The binder, a nanobody, covers a largely hydrophobic patch on a bacterial SCP2 domain-containing protein, where helices present leucine, isoleucine, proline and valine side chains among a few charged residues. All structures and binding effects described here come from computation, not from experiment.

Target sequence: MAEFLSSEWISALNEAAVSHSGLKEISLTTELTLGYRITDGPSWGLTVNKGKVSVYSGTDDAENVWFTTNRSTALKIANGTEDPLEAIIAGKLEIGGDPRVLVEQHDLFKGLGDVFASCRPD

Starting nanobody: QVQLQESGGGLVQAGGSLRLSCAASGRTSGTFIQGWFRQAPGKEREFVAAVIVINGSTYNADSVKGRFTISRDNAKNTVSLQMNSLKPEDTAVYYCAALASVDETGIWRWYWGQGTQVTVSS

Computed backbone of the complex, before any changes:
Amino acid sequence: MAEFLSSEWISALNEAAVSHSGLKEISLTTELTLGYRITDGPSWGLTVNKGKVSVYSGTDDAENVWFTTNRSTALKIANGTEDPLEAIIAGKLEIGGDPRVLVEQHDLFKGLGDVFASCRPD
Amino acid sequence: QVQLQESGGGLVQAGGSLRLSCAASGRTSGTFIQGWFRQAPGKEREFVAAVIVINGSTYNADSVKGRFTISRDNAKNTVSLQMNSLKPEDTAVYYCAALASVDETGIWRWYWGQGTQVTVSS
Repeated sequence: MAEFLSSEWISALNEAAVSHSGLKEISLTTELTLGYRITDGPSWGLTVNKGKVSVYSGTDDAENVWFTTNRSTALKIANGTEDPLEAIIAGKLEIGGDPRVLVEQHDLFKGLGDVFASCRPD
Repeated sequence: QVQLQESGGGLVQAGGSLRLSCAASGRTSGTFIQGWFRQAPGKEREFVAAVIVINGSTYNADSVKGRFTISRDNAKNTVSLQMNSLKPEDTAVYYCAALASVDETGIWRWYWGQGTQVTVSS
């Protein structure tokens, strides 16, 4: 398996997201650029554009919403042992932009969890 | 923008109950999360319980599940924490907290009350 936050992991995640039919379906009306800003590792993000999901490396100024956290918490989110909303509530994850997207787009974040599970990092 | 004031702390014997209240005033329409954190001497502040304002969903830390109940009165912008079956380990300063928008520009911050002492004697 690809190392967490590696370029290979990002590429695998992008391939999984593009081919995930459920994620495409639940994102048909969504426009969102979501960043994962990692304080002690490589940052990355994803863009959802009305059923088209793509994953990118680095940080993008166009991000509407972003999470700021360390590598350890990010790994827990990626492997499904930490929910982003609960992490924000507990103070483990800082959010930028409008946090109401986490509730309004709950199904999207659930679908992203499925994509993460298909690329489970070490 | 939002102002938070706790009440209801005090001294109680183990096995007893207390009810904390938190009144929110000022700009309350931009609130996403209201909740409670606590800090015991020599320990870091930890999450206790929270409610998501827009849908009423509640979250509790594992250490207080089944003993503490958070509730919100939307009309009064008041959050309460019913604490039952109190243990000496629950001794801490309890802080009311809210994740709320600063204004309509999309900046969201945690706001904190002054804290109220809860002491549980054995």

Numbering runs sequentially along each chain and follows no antibody scheme. Each trial mutates the best design so far, called the template, and is compared with it.

## Trial 1: Position 32

Is predicted binding lower or higher after p.Phe32Val in CDR1?

Much lower. The binder's Phe32 lies against target Leu85, Pro99, Arg100 and Val103. Valine reaches only Pro99 and Arg100, and binder Trp108 also loses touch with target Arg100. Valine is hydrophobic but seems too short to span the patch, and the template keeps Phe32.

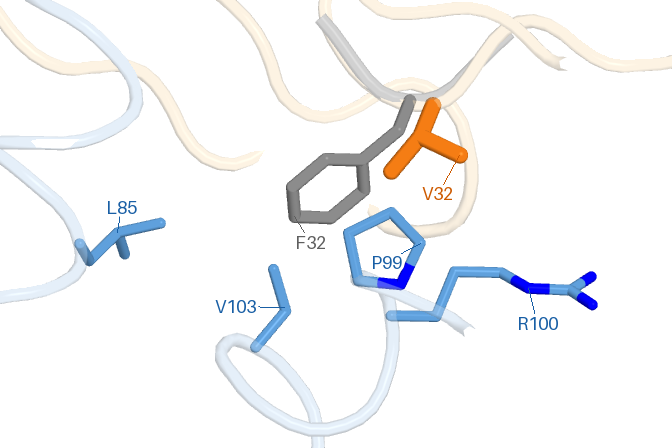
The p.Phe32Val site, with the old side chain in gray, the new one in orange, and target Leu85, Pro99, Arg100 and Val103 in blue. Only one of the repeated predictions is pictured each time, with dashes for its possible hydrogen bonds; only those that persist from model to model count as bonds in the text.

## Trial 2: Positions 32 and 52

What impact do p.Phe32Asp and the CDR2 mutation p.Ile52Val have on binding strength?

Predicted strength drops sharply, and neither is kept. Both original residues touch target Leu85, but the mutant cannot be placed reliably on the target. Burying a charged aspartate among nonpolar groups is probably costly, although this trial cannot separate the mutations.

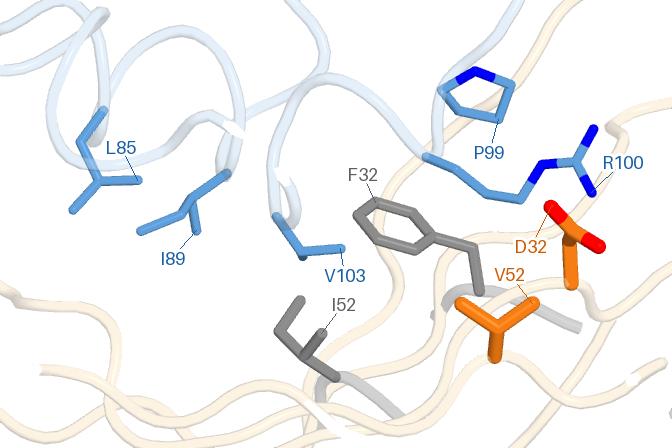
Mutations p.Phe32Asp and p.Ile52Val with target Leu85, Ile89, Pro99, Arg100 and Val103.

## Trial 3: Position 99

Is the nanobody a worse binder than the template after p.Leu99Gly in CDR3?

Yes, it is predicted to bind far worse, so the mutation is dropped. Binder Leu99 only grazes target Ile88 and Ile95, which hardly explains why the mutant has no dependable bound structure. Glycine may make the base of CDR3 too flexible.

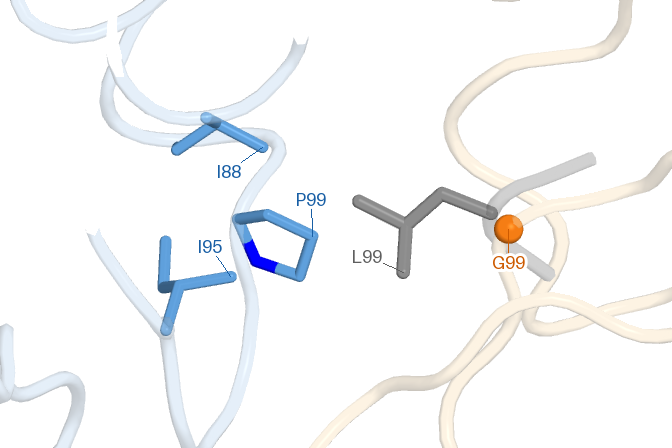
Mutation p.Leu99Gly with target Ile88, Ile95 and Pro99.

## Trial 4: Position 32

What would you predict for target engagement after p.Phe32Gly?

Much weaker engagement is expected. Glycine removes the whole side chain that stretches from target Leu85 to Val103, and no clear binding arrangement emerges. Together with the valine result, this suggests that the position needs nonpolar bulk. Phe32 stays.

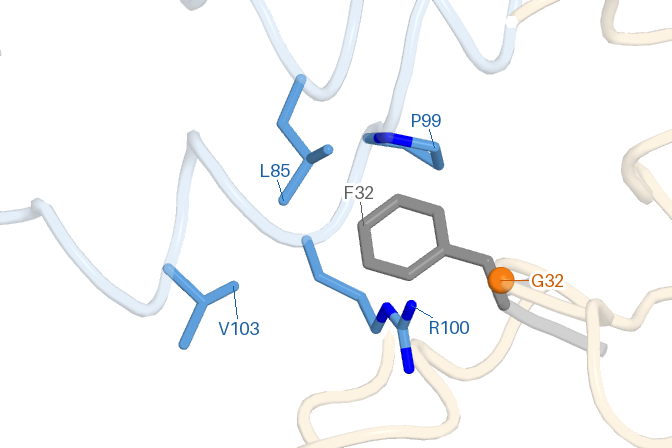
Mutation p.Phe32Gly with target Leu85, Pro99, Arg100 and Val103.

## Trial 5: Positions 55 and 108

Is modelled binding lower or higher after p.Asn55Phe in CDR2 and p.Trp108Phe in CDR3?

Far lower, and both are discarded. In the template, binder Asn55 meets target Val103, while binder Trp108 rests on target Asp98, Pro99 and Arg100. The mutant's placement is uncertain, so crowding at 55 and reduced coverage at 108 both remain possible causes.

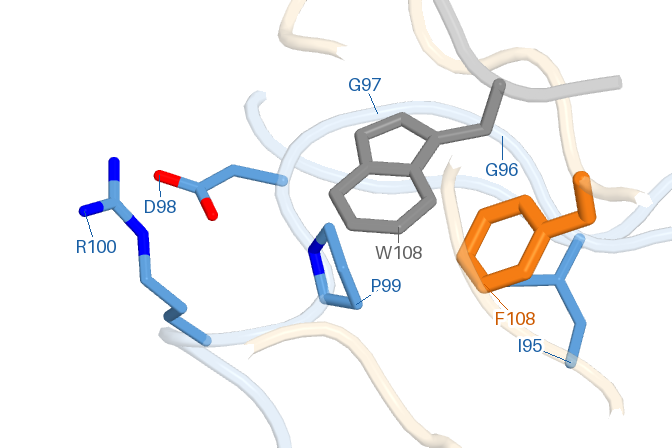
Mutation p.Trp108Phe with the target stretch from Ile95 to Arg100.

## Trial 6: Positions 32, 59 and 108

How do p.Phe32Trp, p.Tyr59Gln and p.Trp108Ser together affect binding strength?

Computed strength falls steeply, and the template is unchanged. Binder Tyr59, in CDR2, covers target Leu85, Glu86 and Ile89, while binder Phe32 and Trp108 share target Pro99 and Arg100. The mutant yields no trustworthy complex. Enlarging one ring and removing two others plausibly spoils the fit, but no single mutation can be blamed.

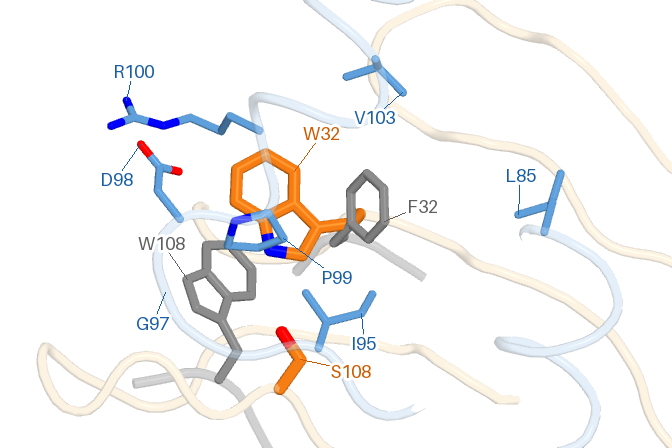
Mutations p.Phe32Trp and p.Trp108Ser with target residues including Leu85, Ile95, Pro99 and Arg100.

## Trial 7: Positions 54 and 107

Does the nanobody bind worse than the template after p.Ile54Trp in CDR2 and p.Ile107Val in CDR3?

No, it is predicted to bind better, and both mutations enter the template. Binder Ile54 touches target Val103, whereas the broader Trp54 lies on target Pro99 and Arg100. Binder residue 107 has no lasting contact before or after.

Elsewhere, binder Gly106 gains a backbone-to-backbone hydrogen bond with target Gly97, and binder Ile33 reaches target Ile89. Binder Trp108 trades target Asp98 and Arg100 for Ile95, and binder Phe32 also leaves Arg100. CDR3 appears to settle toward the target strand that carries Ile95, though either mutation could be responsible.

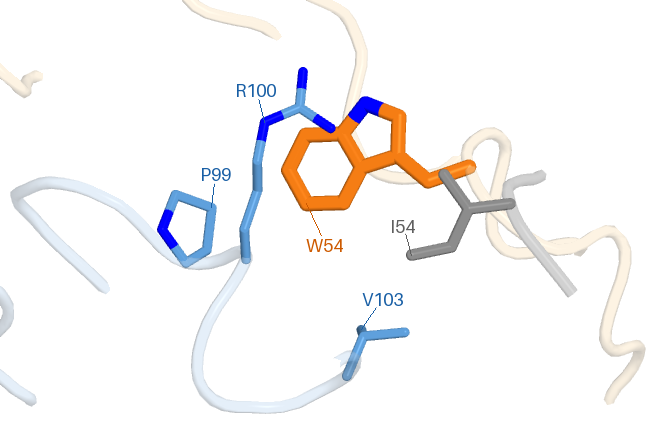
Mutation p.Ile54Trp with target Pro99, Arg100 and Val103.

## Trial 8: Positions 54, 55 and 110

What is the likely consequence of p.Trp54Glu, p.Asn55Leu and p.Trp110Val for target engagement?

Predicted engagement is far weaker, and none is retained. In the template, Trp54 covers target Pro99 and Arg100, Asn55 touches target Val103, and Trp110 of CDR3 meets target Ile89 and Gly91. The new contacts cannot be assigned with confidence, but losing two large aromatic surfaces is a plausible cause.

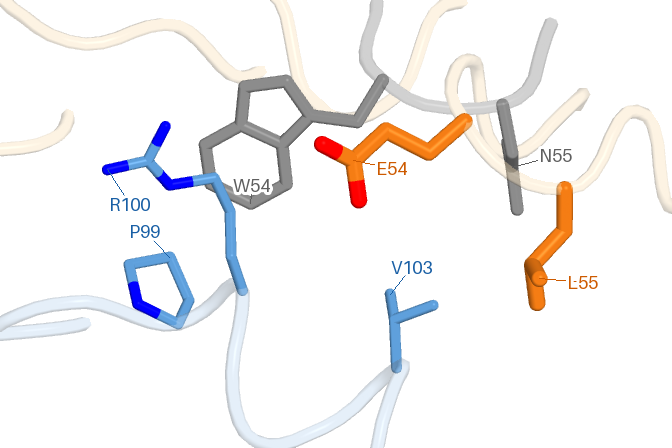
Mutations p.Trp54Glu and p.Asn55Leu with target Pro99, Arg100 and Val103.

## Trial 9: Position 99

Is predicted binding lower or higher after p.Leu99Asn?

Higher, and Asn99 joins the template. Leucine brushes target Ile88 and Ile95, and asparagine only Ile88, so direct contact does not explain the gain. Binder Phe32 exchanges target Val103 for Ile95, and binder Tyr59 and Val107 pick up target Leu85 and Glu94, respectively. Binder Ile33 leaves target Ile89, and binder Asn55 leaves target Val103. Asparagine may let CDR3 resettle without the looseness of glycine.

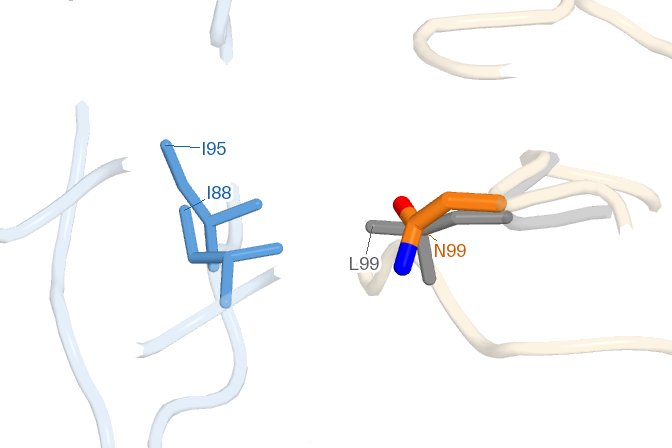
Mutation p.Leu99Asn with target Ile88 and Ile95.

## Trial 10: Positions 106 and 109

What do the CDR3 mutations p.Gly106Lys and p.Arg109Lys do to binding strength?

Computed strength is essentially unaffected, and neither is adopted. Binder Lys106 keeps the backbone hydrogen bond to target Gly97, and binder Lys109 preserves arginine's salt bridge with target Glu94. Binder Trp54 additionally touches target Val103. The pair is probably tolerated because one contact uses the main chain and the other mainly needs a positive charge.

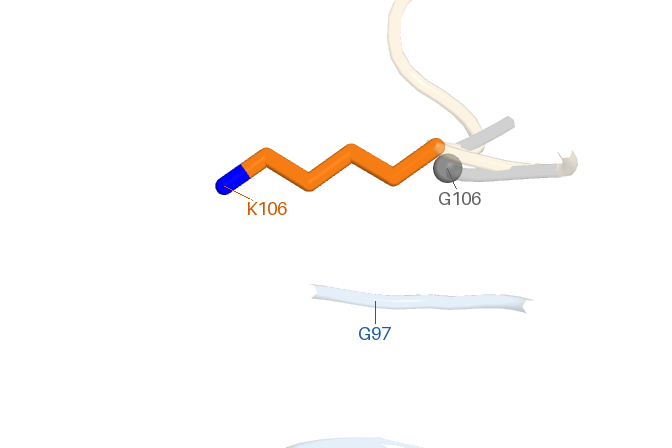
Mutation p.Gly106Lys with target Gly97.

## Trial 11: Position 52

Is the nanobody a worse binder than the template after p.Ile52Val alone?

No, it is expected to bind about the same, and the template keeps Ile52. The shorter valine no longer holds steadily against target Leu85, so that contact seems dispensable. This points toward binder Asp32 as the problem in trial 2, although the template there is different.

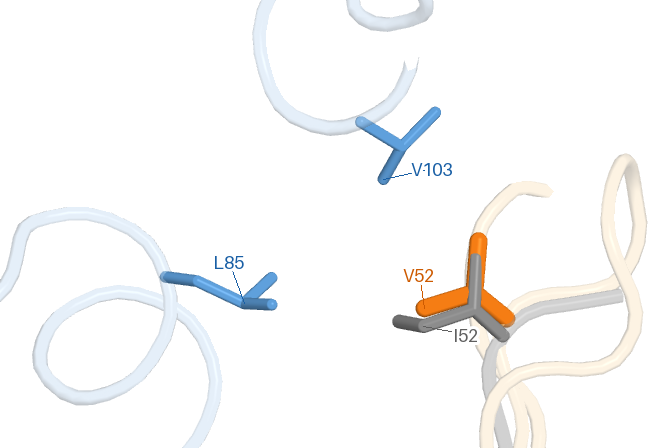
Mutation p.Ile52Val with target Leu85 and Val103.

## Trial 12: Positions 59 and 110

What should happen to target engagement after p.Tyr59Leu and p.Trp110Tyr?

It is predicted to weaken greatly, so both are rejected. Binder residue 59 keeps target Ile89 but swaps Leu85 for the charged Glu86, a poorer partner for leucine. Binder Trp110 hydrogen-bonds to the backbone of target Ile88 and leans on Ile89, whereas Tyr110 bonds to the Ile89 backbone and touches Ile89 and Gly91.

Binder Ile33 and framework Phe37 gain target Ile89 and Ala90, respectively, while binder Phe32 loses target Ile95. The new contacts apparently fail to make up for the displaced ones.

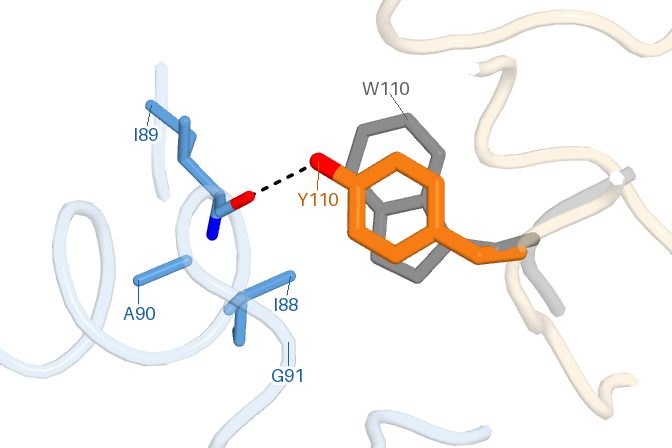
Mutation p.Trp110Tyr with target Ile88, Ile89, Ala90 and Gly91.

## Trial 13: Position 107

Is modelled binding lower or higher after p.Val107Lys?

Much lower, and Val107 stays. The valine sits against target Glu94, so lysine might seem a natural salt-bridge partner. Yet it finds no stable contact, and binder Trp108 loses its backbone hydrogen bond with target Ile95. A beta-branched residue probably helps hold CDR3 extended beside the target strand.

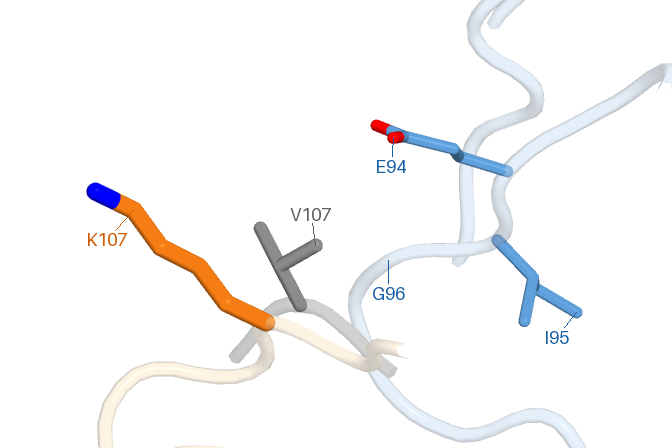
Mutation p.Val107Lys with target Glu94, Ile95 and Gly96.

## Trial 14: Positions 52, 54 and 108

What is the impact of p.Ile52Val, p.Trp54Tyr and p.Trp108Tyr on binding strength?

Predicted strength increases, and all three pass into the template. Here binder Val52 maintains contact with target Leu85, while binder Tyr54 keeps target Arg100 but gives up Pro99. Binder Tyr108 retains the backbone bond with target Ile95 and the packing against Ile95 and Pro99, but lacks tryptophan's hydrogen bond to the target Gly97 backbone.

Binder Ile33 gains target Leu85, and binder Trp110 now nestles against target Ile88. Smaller rings may let the surfaces fit more closely, but the credit belongs to the combination.

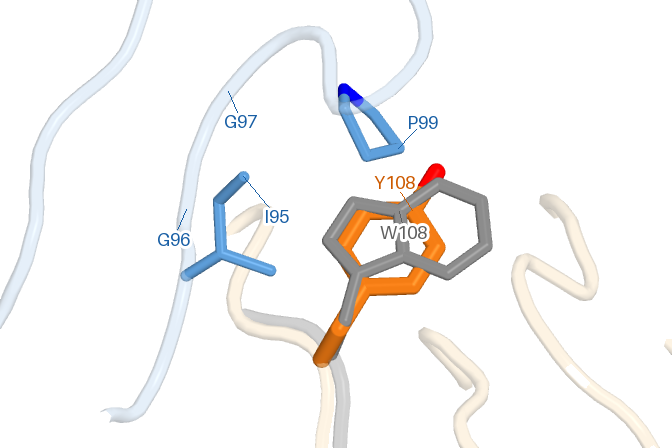
Mutation p.Trp108Tyr with target Ile95, Gly96, Gly97 and Pro99.

## Trial 15: Position 33

Does p.Ile33Tyr in CDR1 make a worse binder than the template?

Yes, predicted binding is far worse, and Ile33 remains. Isoleucine rests on target Leu85, whereas tyrosine hydrogen-bonds to that residue's backbone and presses on target Ile88 and Ile89. Binder Tyr59 shifts from target Leu85 to Ile89, and binder Phe32 loses target Leu102. The larger ring seems to make its contacts at its neighbours' expense.

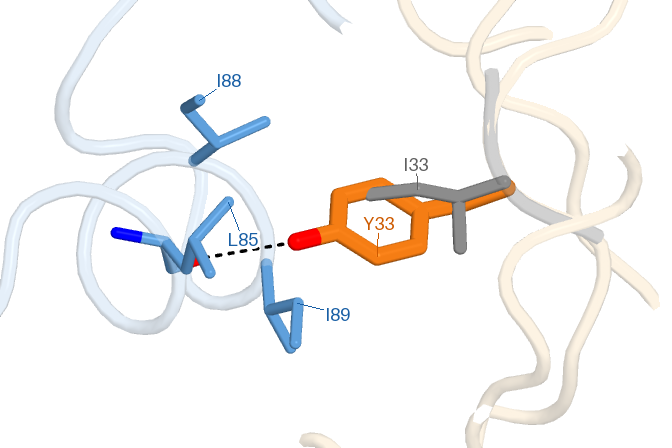
Mutation p.Ile33Tyr with target Leu85, Ile88 and Ile89.

## Trial 16: Positions 107 and 108

What consequence do you expect for target engagement from p.Val107Ile and p.Tyr108His?

Essentially no change is predicted, and the template stands. Binder Ile107, still beta-branched, stays against target Glu94. Binder His108 preserves the backbone pairing with target Ile95 and the packing on Ile95 and Pro99. It adds a hydrogen bond to the Ile95 backbone, with no evident net benefit for the pair.

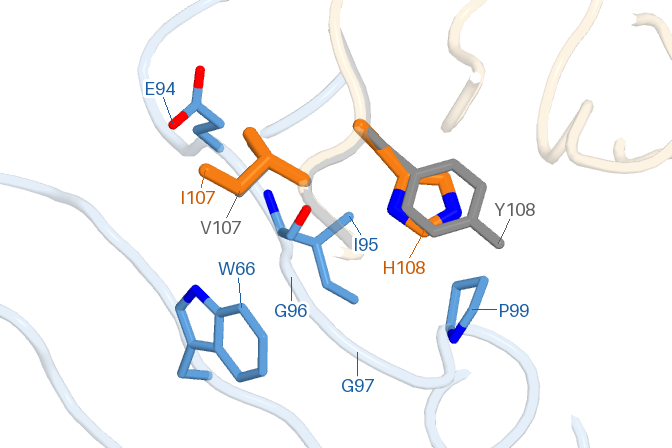
Mutations p.Tyr108His and p.Val107Ile with target Trp66, Glu94, Ile95, Gly96, Gly97 and Pro99.

## The resulting design

The best design comes from trial 14 and is predicted to bind far better than the starting nanobody, with a confidently modelled interface. Relative to the start, it carries p.Ile52Val, p.Ile54Tyr, p.Leu99Asn, p.Ile107Val and p.Trp108Tyr.

Final sequence: QVQLQESGGGLVQAGGSLRLSCAASGRTSGTFIQGWFRQAPGKEREFVAAVVVYNGSTYNADSVKGRFTISRDNAKNTVSLQMNSLKPEDTAVYYCAANASVDETGVYRWYWGQGTQVTVSS

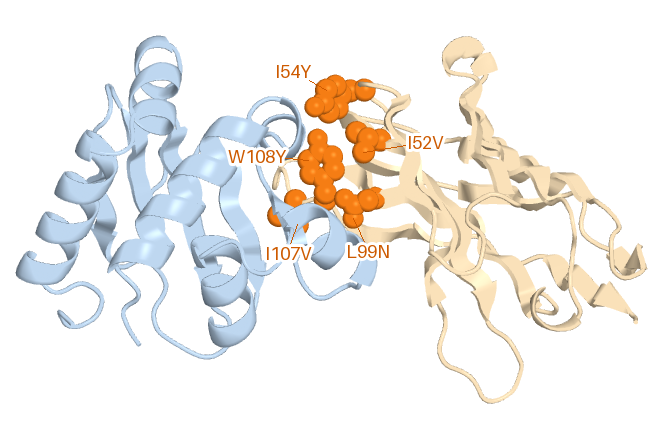
The whole final complex, with the target in pale blue, the binder in pale orange and the side chains that differ from the start as orange spheres.

## What this target wants

Over the target's helices, the predictions favor well-fitted hydrophobic side chains. Binder Phe32 is central, spanning target Leu85, Ile95, Pro99 and Leu102. Binder Ile33, Val52 and Tyr59 gather around target Leu85, and the binder's framework Phe37 and Phe47 cover target Ile89. Binder Trp110 lies on target Ile88 and Ile89 and hydrogen-bonds to the Ile88 backbone. The better designs also place an aromatic ring at binder position 54 against target Arg100.

Along the target's strand, the predictions favor backbone pairing, from binder 108 to target Ile95 and from binder 106 to the adjoining Gly97. This goes with a beta-branched binder residue at 107, an aromatic ring at 108, a positive charge at 109 facing target Glu94, and asparagine at 99, which probably acts indirectly.

The predictions argue against small residues at binder position 32, tyrosine at 33, glycine at 99 and lysine at 107. Replacing binder Tyr59 or Trp110 also looks risky, although that evidence comes only from combined mutations.